The target is an SGNH/GDSL hydrolase family protein from Priestia megaterium.

Target sequence: MSSIPKIPEYKYICFMGDSFTNSDNILFIPKTDAYPYQVQLLVGGKCRARNFGVHGETTSQMLARFSSMTKRGIPTVASIYGATNDARQTIADTITQANLESMIDQSKAAGVSRIILCNIHTTTSPDDNTKYASKRTLIKNIAANKNVVFCDFSTVSLVAADYQSDGYHLKASGLKKLADKFKSVLDAQGWTSVLKG

Starting binder sequence: MSEAEREALEYEAESLEDQLLIYGGRDPDIEDRALERLFELAPSVDDIEARQAVLAILIRFYEDLAARGANVDKARSVARRIQEIID

Predicted structure:
Amino acid sequence: MSSIPKIPEYKYICFMGDSFTNSDNILFIPKTDAYPYQVQLLVGGKCRARNFGVHGETTSQMLARFSSMTKRGIPTVASIYGATNDARQTIADTITQANLESMIDQSKAAGVSRIILCNIHTTTSPDDNTKYASKRTLIKNIAANKNVVFCDFSTVSLVAADYQSDGYHLKASGLKKLADKFKSVLDAQGWTSVLKG
Amino acid sequence: MSEAEREALEYEAESLEDQLLIYGGRDPDIEDRALERLFELAPSVDDIEARQAVLAILIRFYEDLAARGANVDKARSVARRIQEIID
Repeated sequence: MSSIPKIPEYKYICFMGDSFTNSDNILFIPKTDAYPYQVQLLVGGKCRARNFGVHGETTSQMLARFSSMTKRGIPTVASIYGATNDARQTIADTITQANLESMIDQSKAAGVSRIILCNIHTTTSPDDNTKYASKRTLIKNIAANKNVVFCDFSTVSLVAADYQSDGYHLKASGLKKLADKFKSVLDAQGWTSVLKG
Repeated sequence: MSEAEREALEYEAESLEDQLLIYGGRDPDIEDRALERLFELAPSVDDIEARQAVLAILIRFYEDLAARGANVDKARSVARRIQEIID
């Protein structure tokens, strides 16, 4: 009977999210263009991104599977980016809030000490951006109230060329801009050196 | 195998494990495709550390599958296939 081999001692960032995190089933976004992988490249060293994004998910669906993110160990950093589908489906802010707070609480209970809550980036649709406004305020308030790091993707300057033809999903250039913003947040916290190992 | 080749293999294998963690028990087509890719990778890897990393992922998935209890025949098949790679 062989022993289970020892996993290399990487420093993991686990990214919980929806389609803006996941690229596994979107024909025009290779996995290496996804912003989690781009963050791994920007940090370098022993940093490894684990991508838990799922296309189309609401915060309720993300919460239902959230424990999978810590099942293989406690990540050095956990990141949560969701709620665009909540907004598009007109899910009440109170439901979104409870779900995001529960994910943060589960991360803390599992022993994750470094948590980033991400805000919703812009789209080309004024109607979508209107629907996102209350979610963006909610997310900012949750990060403050739960004392977790806030990554405000709404401040990223996305231009038309950064979007796919649907005006909603991002091309590699837009995803890289999200990764740059995320990396700057890691830098500001001094977490880049911890992840680099 | 080069360090770059090892890192790429480990990234693919870890990405497949993430899909199994996400979709296991929820989407049998994605589960089966991820499993089959892992079973392709393990015997084809000459580097002992990289091969053992893929095997570890398969063993952990087997433990999850067995714990579900919903498909005993699949759990036995996965266990047998893992053993064949070890042998």

However plausible they look, all structures and binding effects here are computed, not measured.

Step 1 puts phenylalanine in place of Leu21, in the binder's first helix. The leucine rests against the target's Phe52, Lys71 and Arg72, and its backbone hydrogen-bonds to Ser68. Relative to the starting design, the substitution makes the binder a far poorer predicted binder of the target. No reliable bound arrangement emerges, so there are no new contacts to read. The site probably accommodates a branched aliphatic side chain better than a larger, rigid ring. The starting design remains the current lead.

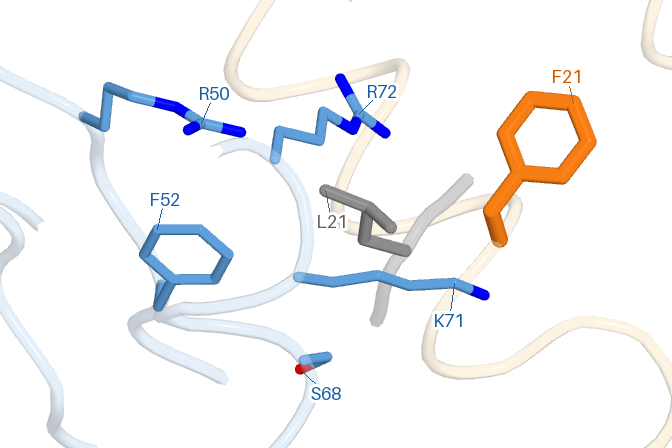
Phenylalanine in place of Leu21 near target Phe52, Ser68, Lys71 and Arg72, with the old side chain gray, the new one orange and target residues blue. The close-ups each come from a single predicted structure, whose polar contacts are dashed; a bond that most other predictions lack is treated as absent in the text.

Step 2 tries histidine in place of Asp87, the binder's C-terminal residue, which has no steady contact with the target. The substitution leaves predicted binding about as it is. The histidine also stays clear of the target, which likely explains the indifference, although the backbone hydrogen bond from binder Leu21 to target Ser68 drops out. The substitution is not kept.

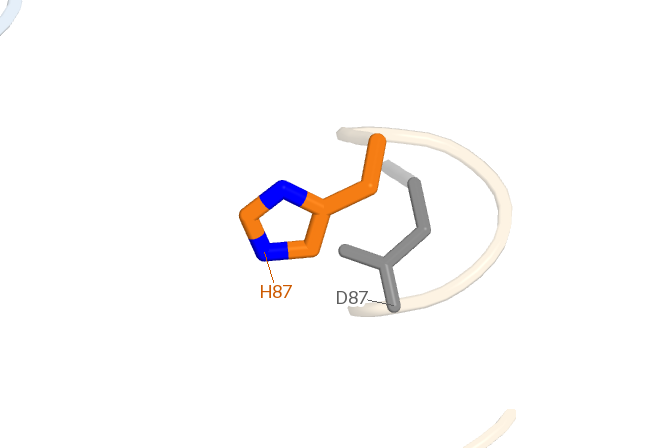
Histidine in place of Asp87, with no target residue close enough to draw.

For step 3, consider phenylalanine in place of Leu21 together with histidine in place of Asp87. The binder's leucine touches target Phe52, Lys71 and Arg72, while its aspartate is free. Relative to the current lead, predicted affinity is greatly lowered. The complex cannot be placed with confidence. Since the histidine alone is neutral and the phenylalanine alone gives the same drop, the ring is the likely cause. Neither is kept.

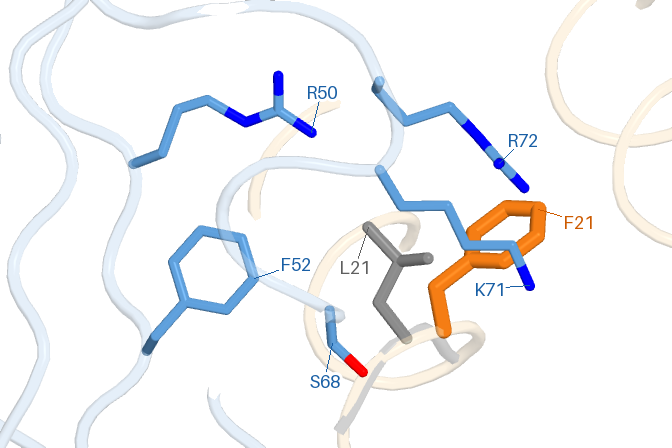
Phenylalanine in place of Leu21, laid onto the earlier design's pose, near target Phe52, Ser68, Lys71 and Arg72.

Step 4 makes two changes to the binder's first helix: tyrosine in place of Ile22 and phenylalanine in place of Tyr23. The isoleucine sits against target Phe52 and Val54, and the old tyrosine only grazes Asn22, Asp24 and Val54. The predicted outcome for binding is a steep decline. No dependable pose is found. A bulky ring with a polar tip may fit poorly on the nonpolar patch that the isoleucine covers, but the two effects cannot be separated. The current lead stands.

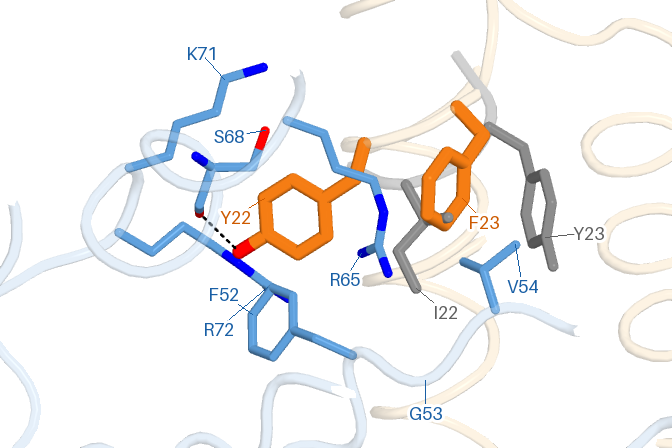
Tyrosine in place of Ile22 and phenylalanine in place of Tyr23, near target Phe52, Val54, Arg65 and Ser68.

Step 5 pairs phenylalanine in place of Leu21 with lysine in place of Arg60, in the binder's third helix. The leucine meets target Phe52, Lys71 and Arg72, and the arginine lies against that same Arg72 despite their like charges. Relative to the current lead, the pair makes a much poorer binder in the prediction. The binding mode is again uncertain. The phenylalanine is enough to account for this, so little is learned about the lysine, and both are dropped.

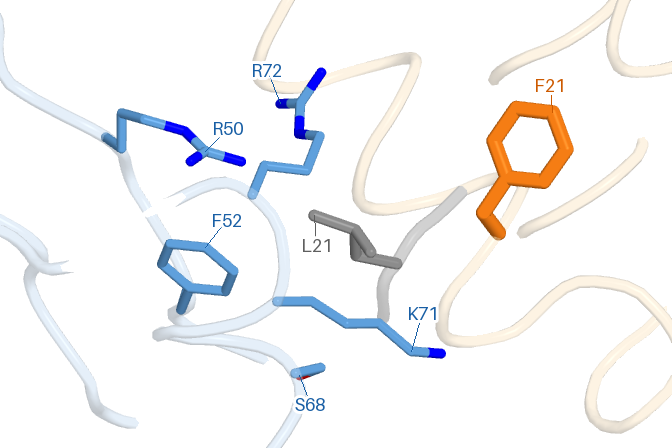
Phenylalanine in place of Leu21, near target Arg50, Phe52, Lys71 and Arg72.

Step 6 introduces serine in place of Asp18, in the binder's first helix, and glutamate in place of Lys74, in its fourth. The aspartate lies against target Arg50, forms a salt bridge with it and hydrogen-bonds to the backbone of Asn51. The lysine makes no lasting contact. What the pair does to predicted binding is strengthen it.

Binder Ser18 keeps the bond to Asn51 and now touches Phe52, while Glu74 stays off the target. Binder Glu7 gains a backbone hydrogen bond to target Gln40, Glu10 a salt bridge to Arg48, and Tyr11 a contact with Ala49. The salt bridge from binder Glu17 to Arg50 and the bond from Leu21 to Ser68 disappear. A small, neutral hydroxyl may satisfy the target backbone at less cost than a carboxylate, which is hard to strip of water. The charge reversal at position 74 could also contribute, and neither substitution is tested alone. This variant becomes the current lead.

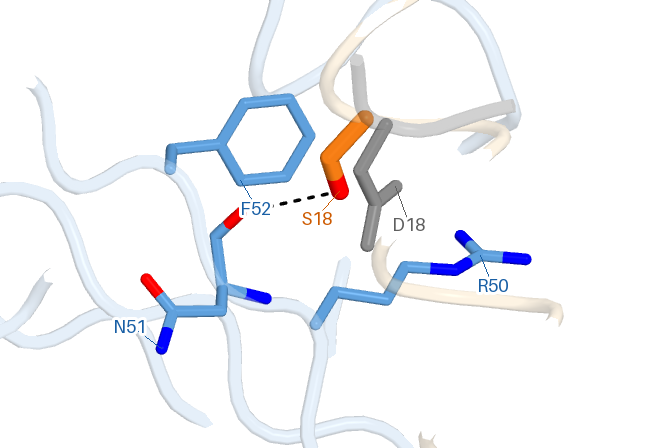
Serine in place of Asp18, beside target Arg50, Asn51 and Phe52.

For step 7, consider isoleucine in place of Val54, a residue of the binder's third helix that does not engage the target. Relative to the current lead, predicted affinity is neither raised nor lowered. The isoleucine makes no steady contact either, so its extra carbon presumably has nothing to offer the interface. The valine stays.

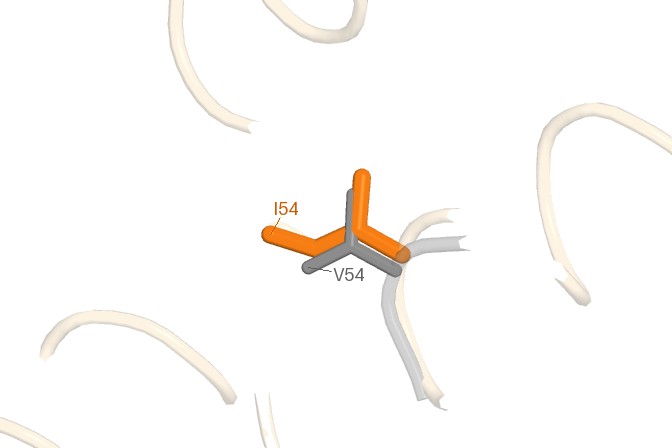
Isoleucine in place of binder Val54, with no target residue within drawing range.

Step 8 changes the binder twice: isoleucine in place of Tyr11 and tyrosine in place of Ile22. Tyr11 spans target Lys31, Tyr37, Ala49 and Asn51 and hydrogen-bonds to Asn51, while Ile22 touches Phe52, Val54 and Arg65. The computed outcome for binding is a large decline. The variant has no trustworthy docked position. Isoleucine at position 11 lacks the ring's reach and hydroxyl, and tyrosine at 22 also appears in the decline of step 4, so either or both could be responsible. Neither is carried forward.

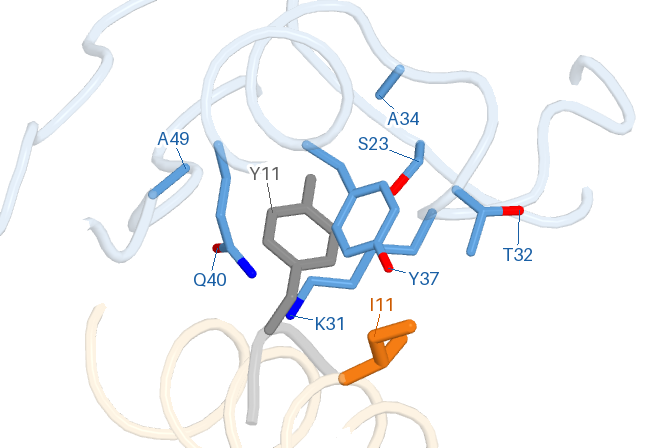
Isoleucine in place of Tyr11, near target Ser23, Lys31, Tyr37 and Ala49.

Step 9 puts histidine in place of Glu14, in the binder's first helix. The glutamate lies against target Tyr12 and Arg50, hydrogen-bonding to the former and forming a salt bridge with the latter. Relative to the current lead, the substitution makes the binder a better predicted binder of the target.

His14 preserves the bond to Tyr12 and nestles among target Tyr10, Tyr12, Arg48 and Arg50. Binder Glu17 recovers its salt bridge with Arg50, and Tyr62 reaches target Met1. The flat imidazole probably suits this cluster of aromatic rings and guanidinium groups, covering more surface while still hydrogen-bonding, and Glu17 may make up for the lost charge pair. The histidine joins the current lead.

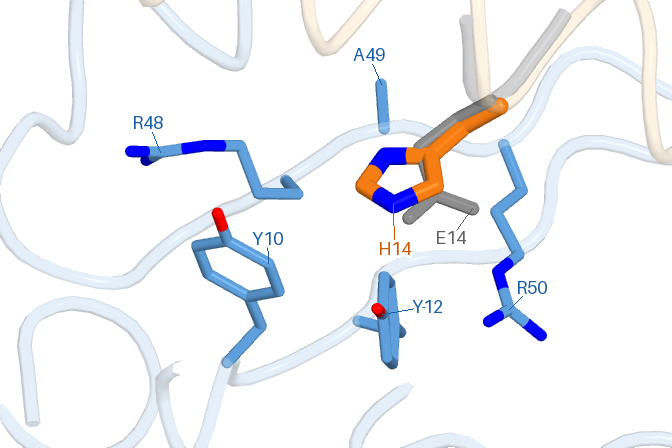
Histidine in place of Glu14, among target Tyr10, Tyr12, Arg48 and Arg50.

Step 10 places isoleucine in place of both Glu7 and Glu10, early in the binder's first helix. Glu7 has a backbone hydrogen bond to target Gln40. Glu10 touches target Tyr10 and Arg48, with a hydrogen bond to the tyrosine and a salt bridge to the arginine. The effect on binding, as modelled, is to strengthen it.

Binder Ile7 settles against target Tyr37 and Ile10 against target Tyr10. Meanwhile Glu49, in the binder's third helix, takes over the hydrogen bond to Tyr10 and the salt bridge to Arg48. The likely gain is nonpolar cover for the tyrosine rings while those polar partners stay satisfied, though each isoleucine's share is unknown. Both enter the current lead.

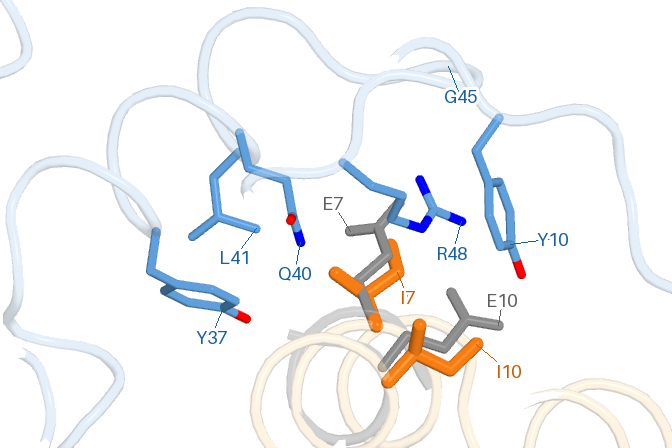
Isoleucine in place of Glu7 and Glu10, near target Tyr10, Tyr37, Gln40 and Arg48.

For step 11, consider phenylalanine in place of Leu21 on this updated binder, where the leucine still touches target Phe52, Lys71 and Arg72. Relative to the current lead, expected affinity is sharply lowered. No convincing complex forms, which suggests that the changes elsewhere along the helix have not made room for a ring here. The leucine stays.

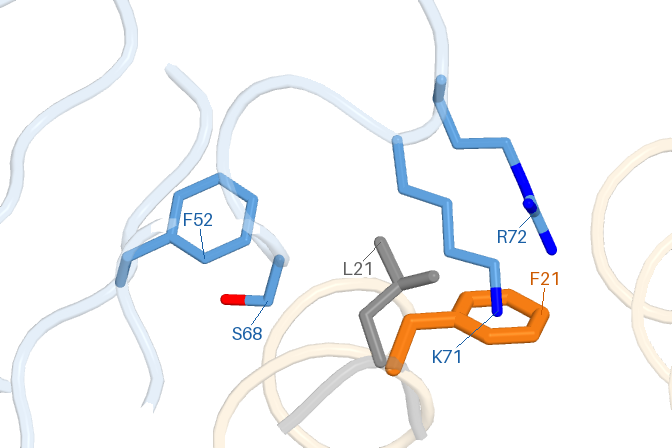
Phenylalanine in place of Leu21, overlaid on the earlier design's pose, near target Phe52, Ser68, Lys71 and Arg72.

Step 12 makes two changes in the binder's fourth helix: histidine in place of Arg76 and leucine in place of Arg80. Neither arginine has a steady partner on the target. The predicted outcome for binding is essentially no change. The new residues are likewise out of contact, and the loss of the salt bridge from binder Asp64 to target Lys71 has no evident cost. The pair is not kept.

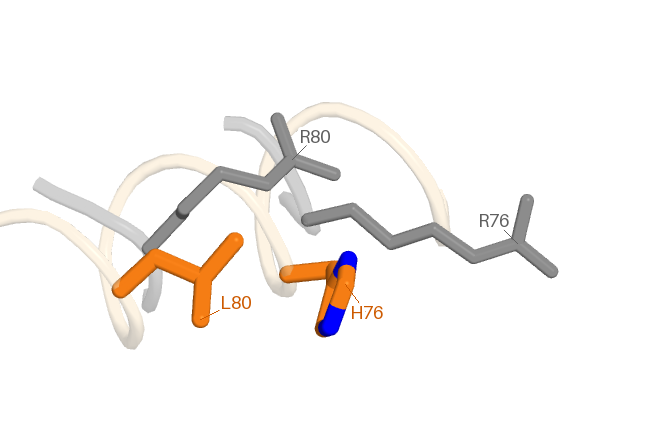
Histidine in place of Arg76 and leucine in place of Arg80, with no target residue near enough to show.

Step 13 combines serine in place of Tyr11 with methionine in place of Ala56, in the binder's third helix. The tyrosine now touches target Ser23, Lys31, Tyr37, Ala49 and Asn51 and hydrogen-bonds to Ser23 and Asn51. The alanine has no steady contact. Relative to the current lead, the pair yields a far poorer predicted binder.

Binder Ser11 touches only Tyr37 and hydrogen-bonds to Gln40, while Met56 reaches target Ile4 and Ile7. Binder His14 loses its bond to Tyr12 and its contact with Arg50, and Ile22 parts from Arg65. Removing the ring plausibly unseats the helix, consistent with step 8, although the larger methionine could also shift it. Both are discarded.

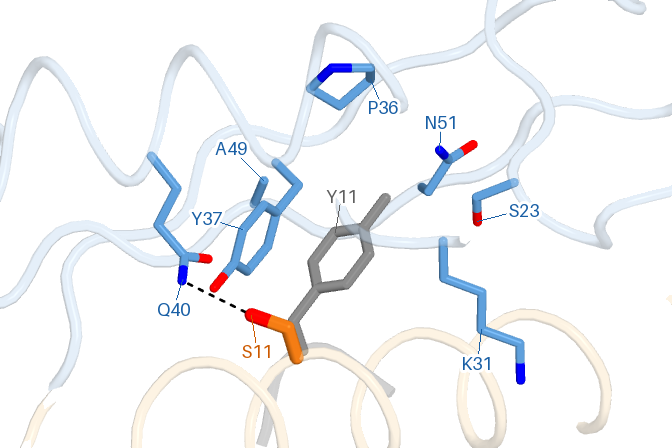
Serine in place of Tyr11, near target Ser23, Lys31, Tyr37, Gln40 and Asn51.

Step 14 tries leucine in place of Arg80 alone, a binder position without steady target contact. What this does to predicted binding is leave it much as it is. The leucine remains outside the interface, as in step 12, and binder Tyr11 loses its close fit against target Asn51 without apparent penalty. The current lead is unchanged.

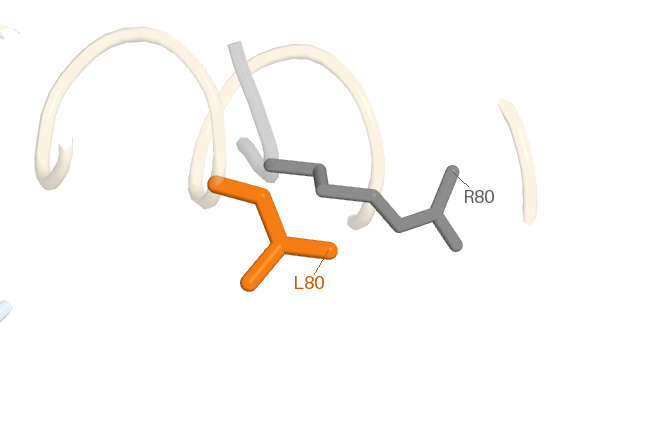
Leucine in place of Arg80, with no target residue close enough to appear.

For step 15, consider phenylalanine in place of Leu21 with serine in place of Asp64. The binder's leucine contacts target Phe52, Lys71 and Arg72, and its aspartate, in the third helix, forms salt bridges with the latter two. Relative to the current lead, computed affinity is greatly lowered. The pose is unresolved. Losing the salt bridges may hurt, but the phenylalanine does comparable damage alone, so the serine cannot be judged. Neither is kept.

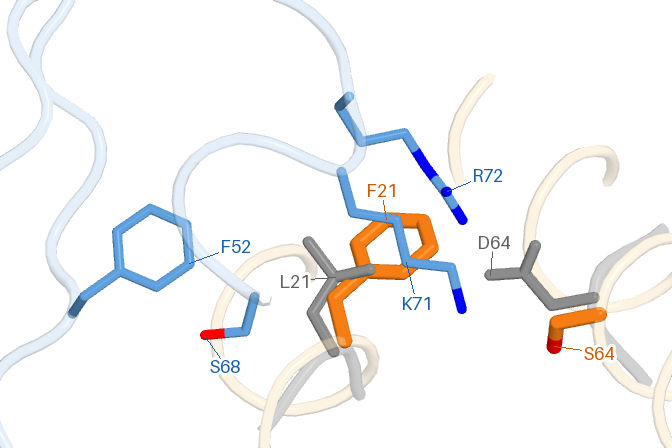
Phenylalanine in place of Leu21 and serine in place of Asp64, laid onto the earlier design's pose, near target Phe52, Lys71 and Arg72.

Step 16 makes one change to the binder's first helix: glutamine in place of Glu12, which leans on target Lys31. The predicted outcome for binding is no appreciable change. Gln12 touches target Pro30 and hydrogen-bonds to its backbone, and binder Ser15 and Leu16 also reach Pro30. Binder Tyr11 gains target Pro36 but lets go of Ser23 and Lys31. These gains and losses appear to cancel, and the glutamate stays.

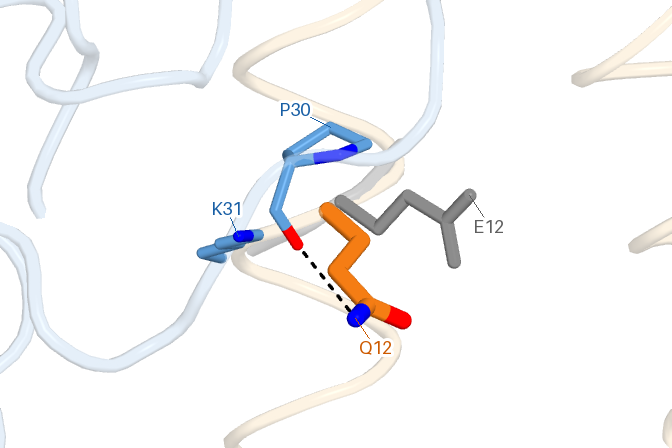
Glutamine in place of Glu12, beside target Pro30 and Lys31.

Step 17 puts phenylalanine in place of Ile22 and alanine in place of Arg60. The binder's isoleucine touches target Phe52, Val54 and Arg65. Its arginine sits near the like charges of Arg50 and Arg72, lying against Arg72 with a backbone hydrogen bond to it. Relative to the current lead, the pair makes the binder a poorer predicted binder of the target.

Binder Phe22 keeps the old neighbors and adds Ser68, while Ala60 still touches Arg72 but without the hydrogen bond. Binder Ile7 gains target Leu41, but His14 loses Tyr10 and Arg48, and Glu17 no longer rests against Arg72. A ring at position 22 may displace the helix, which would fit the tyrosine variants too, or the arginine may be useful despite its charge. Neither substitution is isolated, and neither is kept.

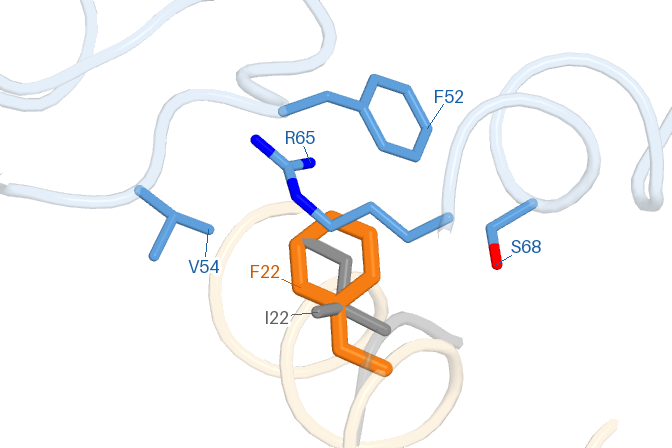
Phenylalanine in place of Ile22, near target Phe52, Val54, Arg65 and Ser68.

The best design overall is the one from step 10, carrying Ile7, Ile10, His14, Ser18 and Glu74. It is predicted to bind far better than the starting design, with a confidently modelled interface.

Final binder sequence: MSEAERIALIYEAHSLESQLLIYGGRDPDIEDRALERLFELAPSVDDIEARQAVLAILIRFYEDLAARGANVDEARSVARRIQEIID

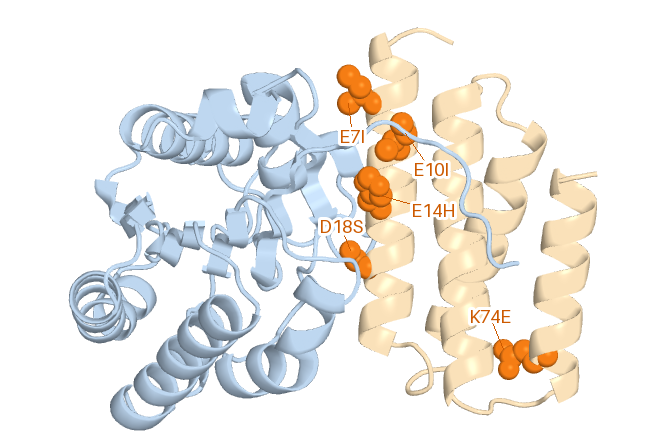
The whole final complex, with the target pale blue, the binder pale orange and side chains that differ from the start as orange spheres.

Against this target, the predictions favor a first helix that carries most of the interface. They favor nonpolar side chains at binder positions 7 and 10 against target Tyr37 and Tyr10, and tyrosine at 11 reaching Ser23 and Asn51. Position 14 does best with a hydrogen-bonding ring beside target Tyr12, Arg48 and Arg50, and 18 appears suited to a small hydroxyl at the Asn51 backbone. Leucine at 21 and isoleucine at 22 cover target Phe52. In the favored design, binder Glu17, Glu49 and Asp64 supply acidic partners for target Arg48, Arg50, Lys71 and Arg72, while Gln52 and Ile59 rest on the target's N-terminal loop.

The clearest thing to avoid is phenylalanine at binder position 21. The predictions also disfavor aromatic rings at 22 and smaller side chains at 11, though these are seen only in paired substitutions. The substitutions tried at binder positions 12, 54, 76, 80 and 87 offer no predicted gain.